The target was the molybdopterin synthase sulfur carrier subunit from Chloroflexota.

Target sequence: MTTVHVRLYAGLQDMIGARDIDMDLPAGATVARLREQLGQQYPVVQAFLPVLVCAVDEEYVPNEHVLREGDRVALIPPVSGGR

Starting antibody Fv, with its heavy chain (HC) and light chain (LC) each numbered sequentially: VH: EVQLVESGGGLIQPGGSLRLSCAASGLTFSRSRFSWVRQAPGKGLEWVSVILTDGSTNYADSVKGRFTISRDNSKNTLYLQMNSLRAEDTAVYYCAREPPDSISWGQGTLVTVSS VL: DIQMTQSPSSLSASVGDRVTITCQASQDGLAILNWYQQKPGKAPKLLIYDTDSLQTGVPSRFSGSGSGTDFTFTISSLQPEDIATYYCQQLDEGSRTFGQGTRLEIK

All structures and binding outcomes described here were predicted by computation, and none came from an assay.

In the model, changing LC leucine 30 to phenylalanine appeared to leave the binder no better or worse at binding. The ring kept leucine's contacts with target Gly11 and Pro77 and exchanged Phe48 for Met15, while LC Asp92 lost a hydrogen bond to target Ser80. The starting design remained the incumbent, the best design so far.

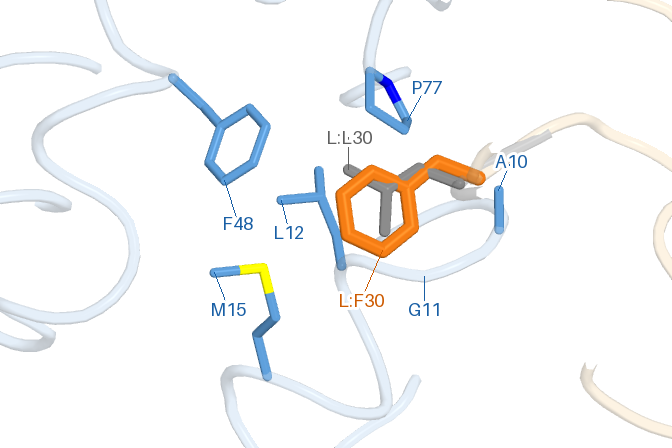
LC leucine 30 (gray) to phenylalanine (orange), with target residues including Gly11, Met15, Phe48 and Pro77 in blue. Dashes in these pictures mark polar contacts in a single prediction; some don't hold up in repeat predictions, and the text doesn't count them.

Substituting HC threonine 53 to glutamine greatly increased the predicted affinity, and this variant became the incumbent. Both residues, in CDR-H2, lay against target Tyr60, and the only other change was that LC Leu30 left target Phe48. The longer glutamine may have fitted the aromatic ring better, but the contacts did not explain so large a gain.

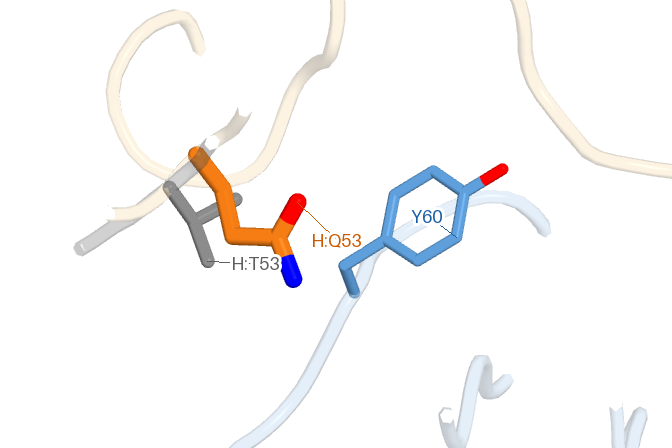
HC threonine 53 to glutamine, with target Tyr60.

With HC threonine 28 changed to glycine, the complex was expected to be less stable. Threonine, in CDR-H1, had both hydrogen-bonded to target Glu59 and rested against it, whereas glycine hardly reached it. Removing the hydroxyl and its supporting carbons probably accounted for the loss, and threonine was retained.

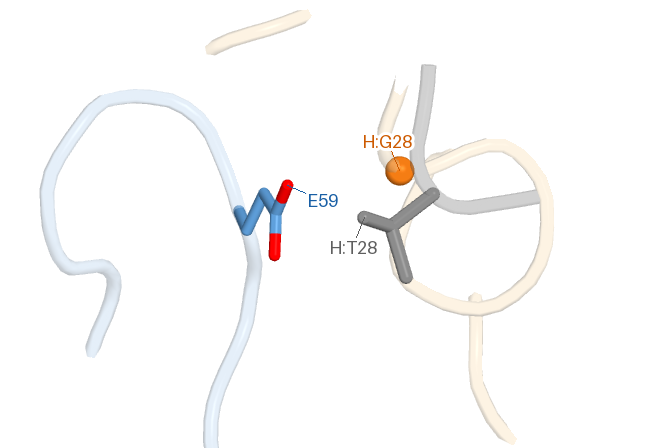
HC threonine 28 to glycine, with target Glu59.

The computed effect of HC proline 100 to isoleucine was strongly unfavorable. This CDR-H3 proline had nestled among target Tyr9, Ala55, Tyr60, Ala74 and Ile76. Isoleucine reached Glu58 and made a backbone hydrogen bond to Tyr9, but lost both alanines. Nearby, HC Glu98 lost its backbone hydrogen bond to target Tyr60, and HC Pro99 left target Glu58. The compact proline ring seemed both to fit this hydrophobic patch and to hold the loop in shape.

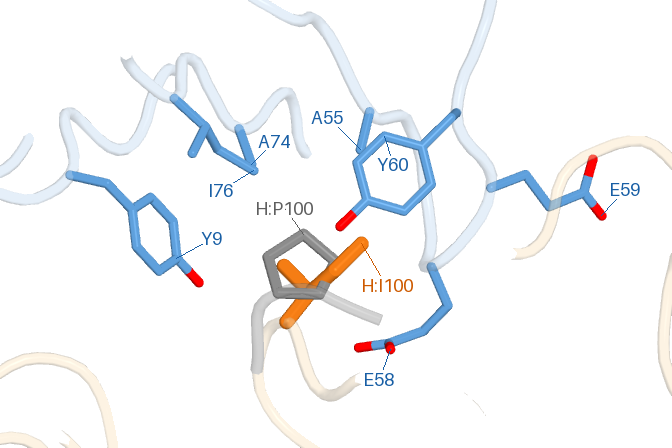
HC proline 100 to isoleucine, with target Tyr9, Ala55, Glu58, Tyr60, Ala74 and Ile76.

Recognition of the target was predicted to deteriorate sharply on changing LC serine 53 to aspartate. Serine, in CDR-L2, had hydrogen-bonded to target Arg7 and Arg19. Aspartate formed a salt bridge with Arg7, but LC Asp50 lost its own, and both HC Pro100 and LC Ile32 parted from target Tyr9. Another carboxylate beside LC Asp50 and Asp52 may have crowded the loop with negative charge and disturbed the neighboring packing.

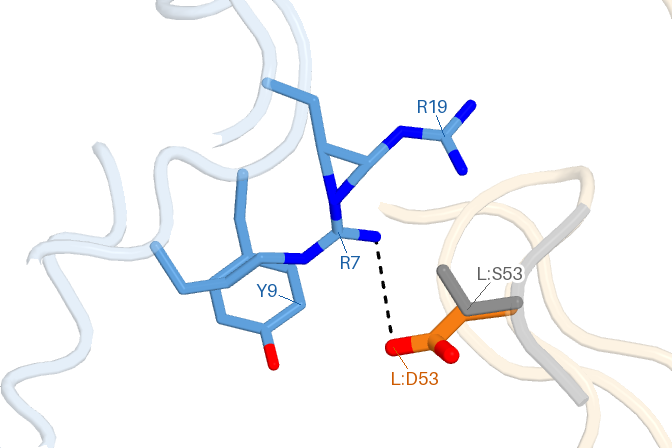
LC serine 53 to aspartate, with target Arg7, Tyr9 and Arg19.

Set against the incumbent, the HC arginine 33 to valine variant was a far weaker binder in the model. Valine still touched target Tyr60, as arginine had, but HC Pro100 lost contact with target Ala74. The contacts explained little, although a short branched side chain could hardly reproduce the way arginine can lie along an aromatic ring.

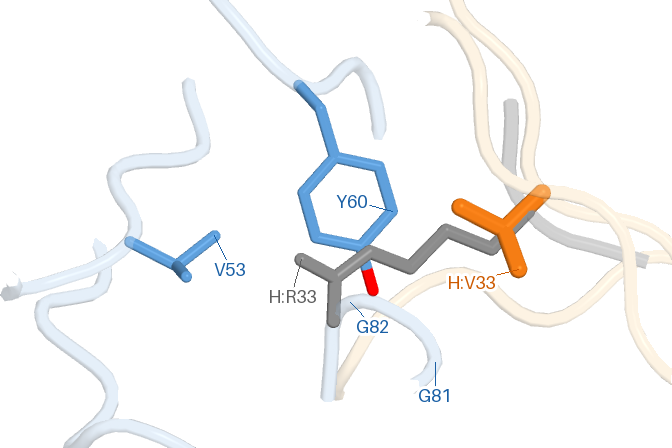
HC arginine 33 to valine, with target Val53, Tyr60, Gly81 and Gly82.

In the model, HC proline 99 to methionine appeared to make the design a better binder, and it was carried forward. Proline had touched only target Glu58, whereas the long, flexible methionine extended across Glu58, Glu59 and Tyr60. This broader packing apparently outweighed the loss of the backbone hydrogen bond from HC Glu98 to target Tyr60.

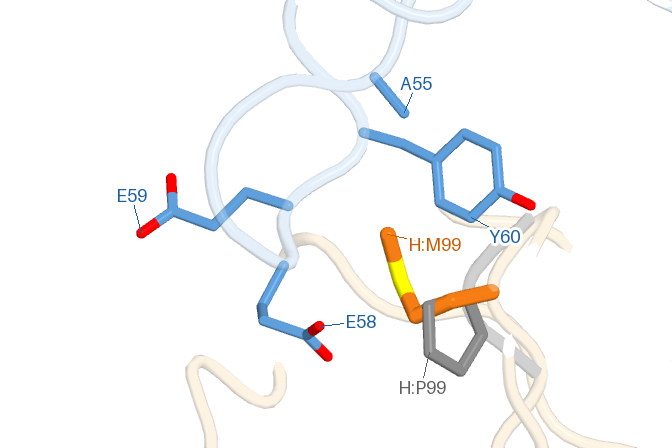
HC proline 99 to methionine, with target Ala55, Glu58, Glu59 and Tyr60.

Introducing LC leucine 30 to lysine, serine 53 to proline and glycine 94 to tyrosine together increased the predicted affinity, giving a new incumbent. Leucine had by then settled against target Val79, and lysine only grazed that residue and Ala10. Position 94 made no persistent contact before or after. Proline replaced serine's hydrogen bonds to target Arg7 and Arg19 with packing against Arg19.

Around the proline, LC Tyr49 gained a hydrogen bond to target Arg7. LC Asp50 gave up target Arg7 and Gln13 while gaining packing and a backbone hydrogen bond with Arg19. This reorganization was a plausible source of the gain, but no single substitution could be credited.

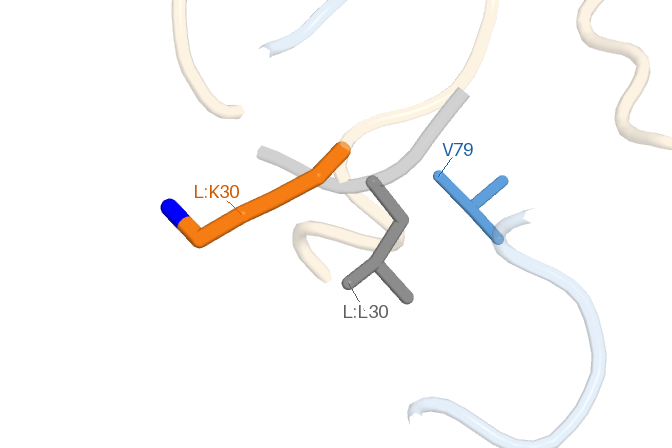
LC leucine 30 to lysine, with target Val79.

With LC tyrosine 94 changed to isoleucine, the complex was expected to be about as stable as before. Isoleucine reached target Arg83, where tyrosine had found no lasting partner. A contact with the target's terminal residue, which is probably mobile, seemed to be worth little, and tyrosine stayed.

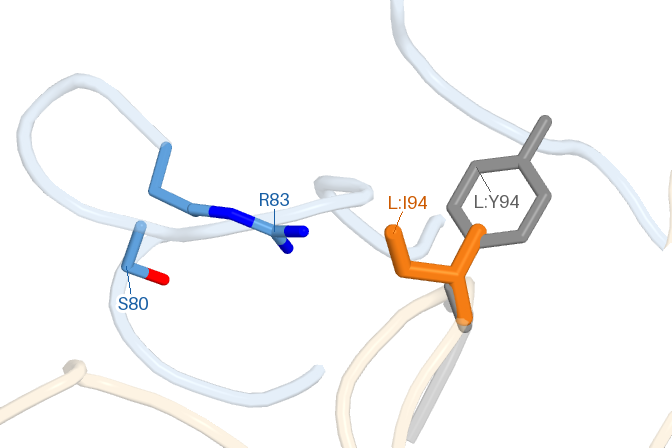
LC tyrosine 94 to isoleucine, with target Ser80 and Arg83.

The computed effect of combining HC arginine 33 to histidine, HC proline 100 to isoleucine and LC aspartate 92 to asparagine was strongly unfavorable. Histidine kept the contact with target Tyr60, and asparagine that with target Val79. Isoleucine retained target Tyr9 and Ile76, lost Ala55 and Ala74, and traded packing against Tyr60 for a backbone hydrogen bond. Its earlier cost as a single substitution made it a likely contributor, although the other two could not be excluded.

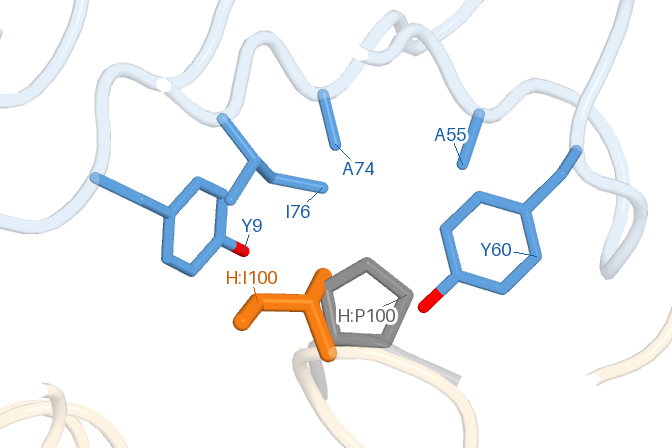
HC proline 100 to isoleucine, with target Tyr9, Ala55, Tyr60, Ala74 and Ile76.

Recognition was predicted to continue essentially unaltered on changing LC alanine 31 to serine. Alanine had only brushed target Val79, and serine brushed both Val79 and Ala10. The added hydroxyl found no hydrogen-bonding partner on the target, and the incumbent stood.

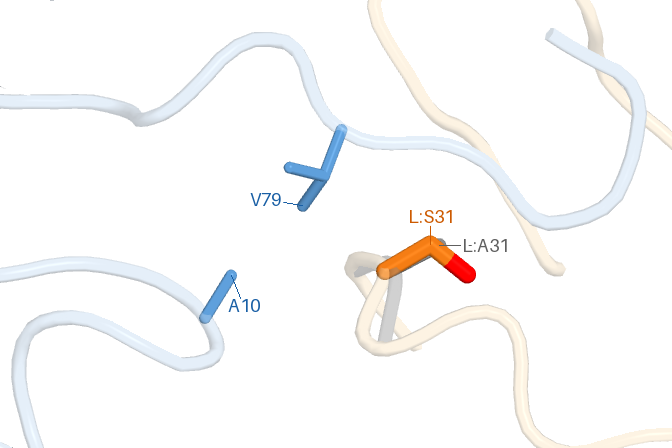
LC alanine 31 to serine, with target Ala10 and Val79.

The LC glycine 29 to asparagine variant was modelled as roughly equivalent to the incumbent and was not adopted. Asparagine extended glycine's faint contact with target Val79 to Ser80 and Gly81, but these contacts were apparently too glancing to matter.

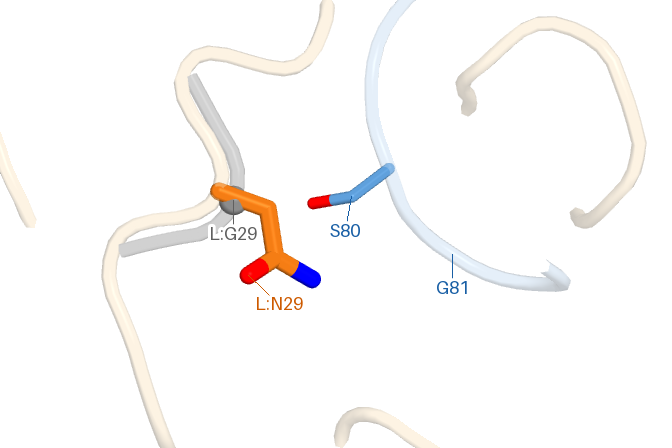
LC glycine 29 to asparagine, with target Ser80 and Gly81.

In the model, LC lysine 30 to tyrosine appeared neither to help nor to hinder binding. The ring rested against target Gly11 in place of lysine's marginal contacts with Ala10 and Val79, while LC Asp92 lost its packing with target Val79. As with phenylalanine, an aromatic side chain offered no net benefit here, and lysine was kept.

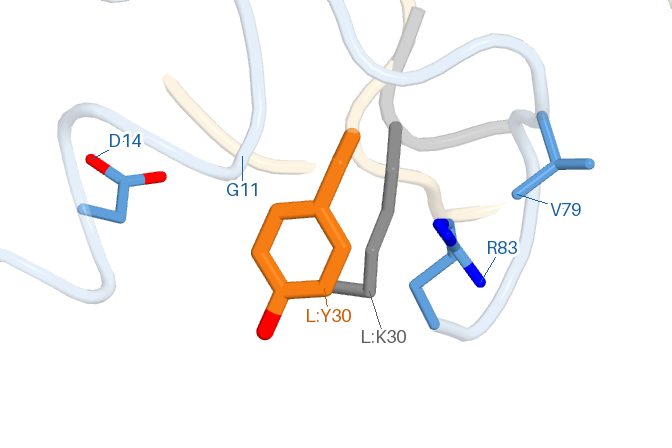
LC lysine 30 to tyrosine, with target Gly11, Asp14, Val79 and Arg83.

Substituting LC aspartate 50 to isoleucine greatly decreased the predicted affinity. Aspartate had lain against target Tyr9 and Arg19 and hydrogen-bonded to the backbone of Ala10, and it had also held Arg19 through a salt bridge and a backbone hydrogen bond. The variant could not be placed reliably on the target, so its contacts were unknown. Presumably a nonpolar side chain could not sustain this polar network.

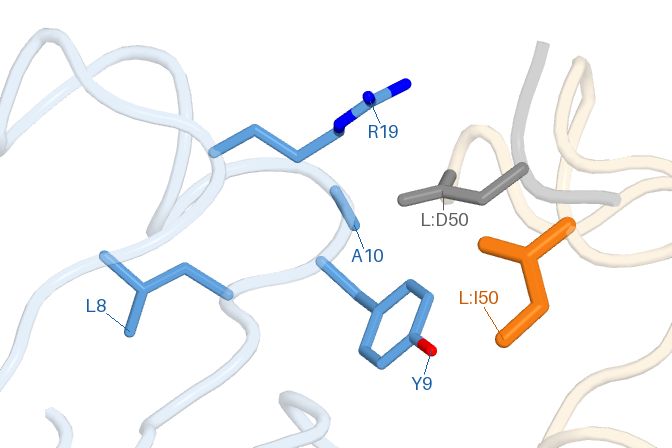
LC aspartate 50 to isoleucine, with target Leu8, Tyr9, Ala10 and Arg19.

With LC lysine 30 returned to leucine, the complex was expected to be about as stable as the incumbent, which was retained. Leucine skimmed target Ala10, Gly11 and Ser80, much as lysine had skimmed Ala10 and Val79. Lysine therefore seemed unnecessary for the earlier gain from the three LC substitutions. Since position 94 had also tolerated a change, LC Pro53 was the likeliest source, although it was never tested alone.

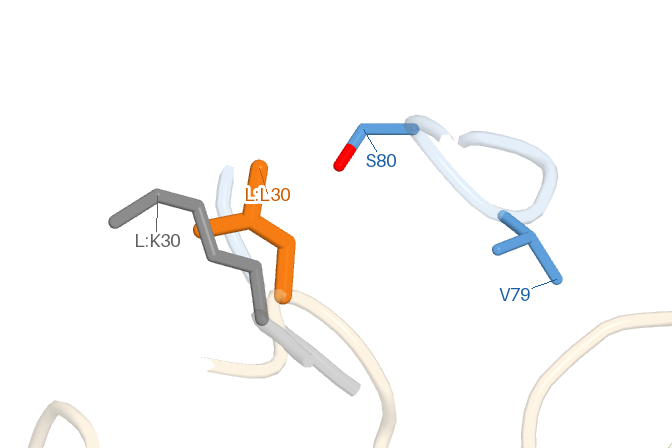
LC lysine 30 to leucine, with target Val79 and Ser80.

The best design overall carried HC Gln53 and Met99 with LC Lys30, Pro53 and Tyr94. It was predicted to bind far better than the starting design, through a confidently modelled interface.

Final sequence: VH: EVQLVESGGGLIQPGGSLRLSCAASGLTFSRSRFSWVRQAPGKGLEWVSVILQDGSTNYADSVKGRFTISRDNSKNTLYLQMNSLRAEDTAVYYCAREMPDSISWGQGTLVTVSS VL: DIQMTQSPSSLSASVGDRVTITCQASQDGKAILNWYQQKPGKAPKLLIYDTDPLQTGVPSRFSGSGSGTDFTFTISSLQPEDIATYYCQQLDEYSRTFGQGTRLEIK

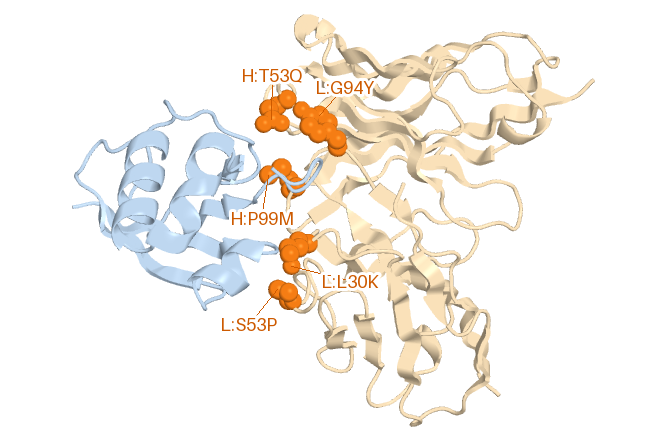
The final complex, with the target in pale blue, the binder in pale orange and the side chains that differ from the start as orange spheres.

Taken together, the predictions favored a heavy chain that closely covered the target loop from Glu58 to Tyr60. The target's glutamates were met by hydrogen bonding from HC Thr28 and salt bridges from HC Arg31 and Arg97, while its Tyr60 was best served by long side chains: HC Arg33, Gln53 and Met99. The adjoining hydrophobic patch of target Tyr9, Ala55, Ala74 and Ile76 favored a compact proline at HC 100.

On the light chain, the predictions favored aspartate at 50, alongside Asp52, to engage target Arg19, with Tyr49 meeting target Arg7 and an uncharged residue, probably proline, at 53. LC positions 29, 30, 31 and 94 were tolerant but offered little to gain. The changes to avoid were glycine at HC 28, valine at HC 33, isoleucine at HC 100 or LC 50, and a further negative charge at LC 53, even though it faced the target's arginines.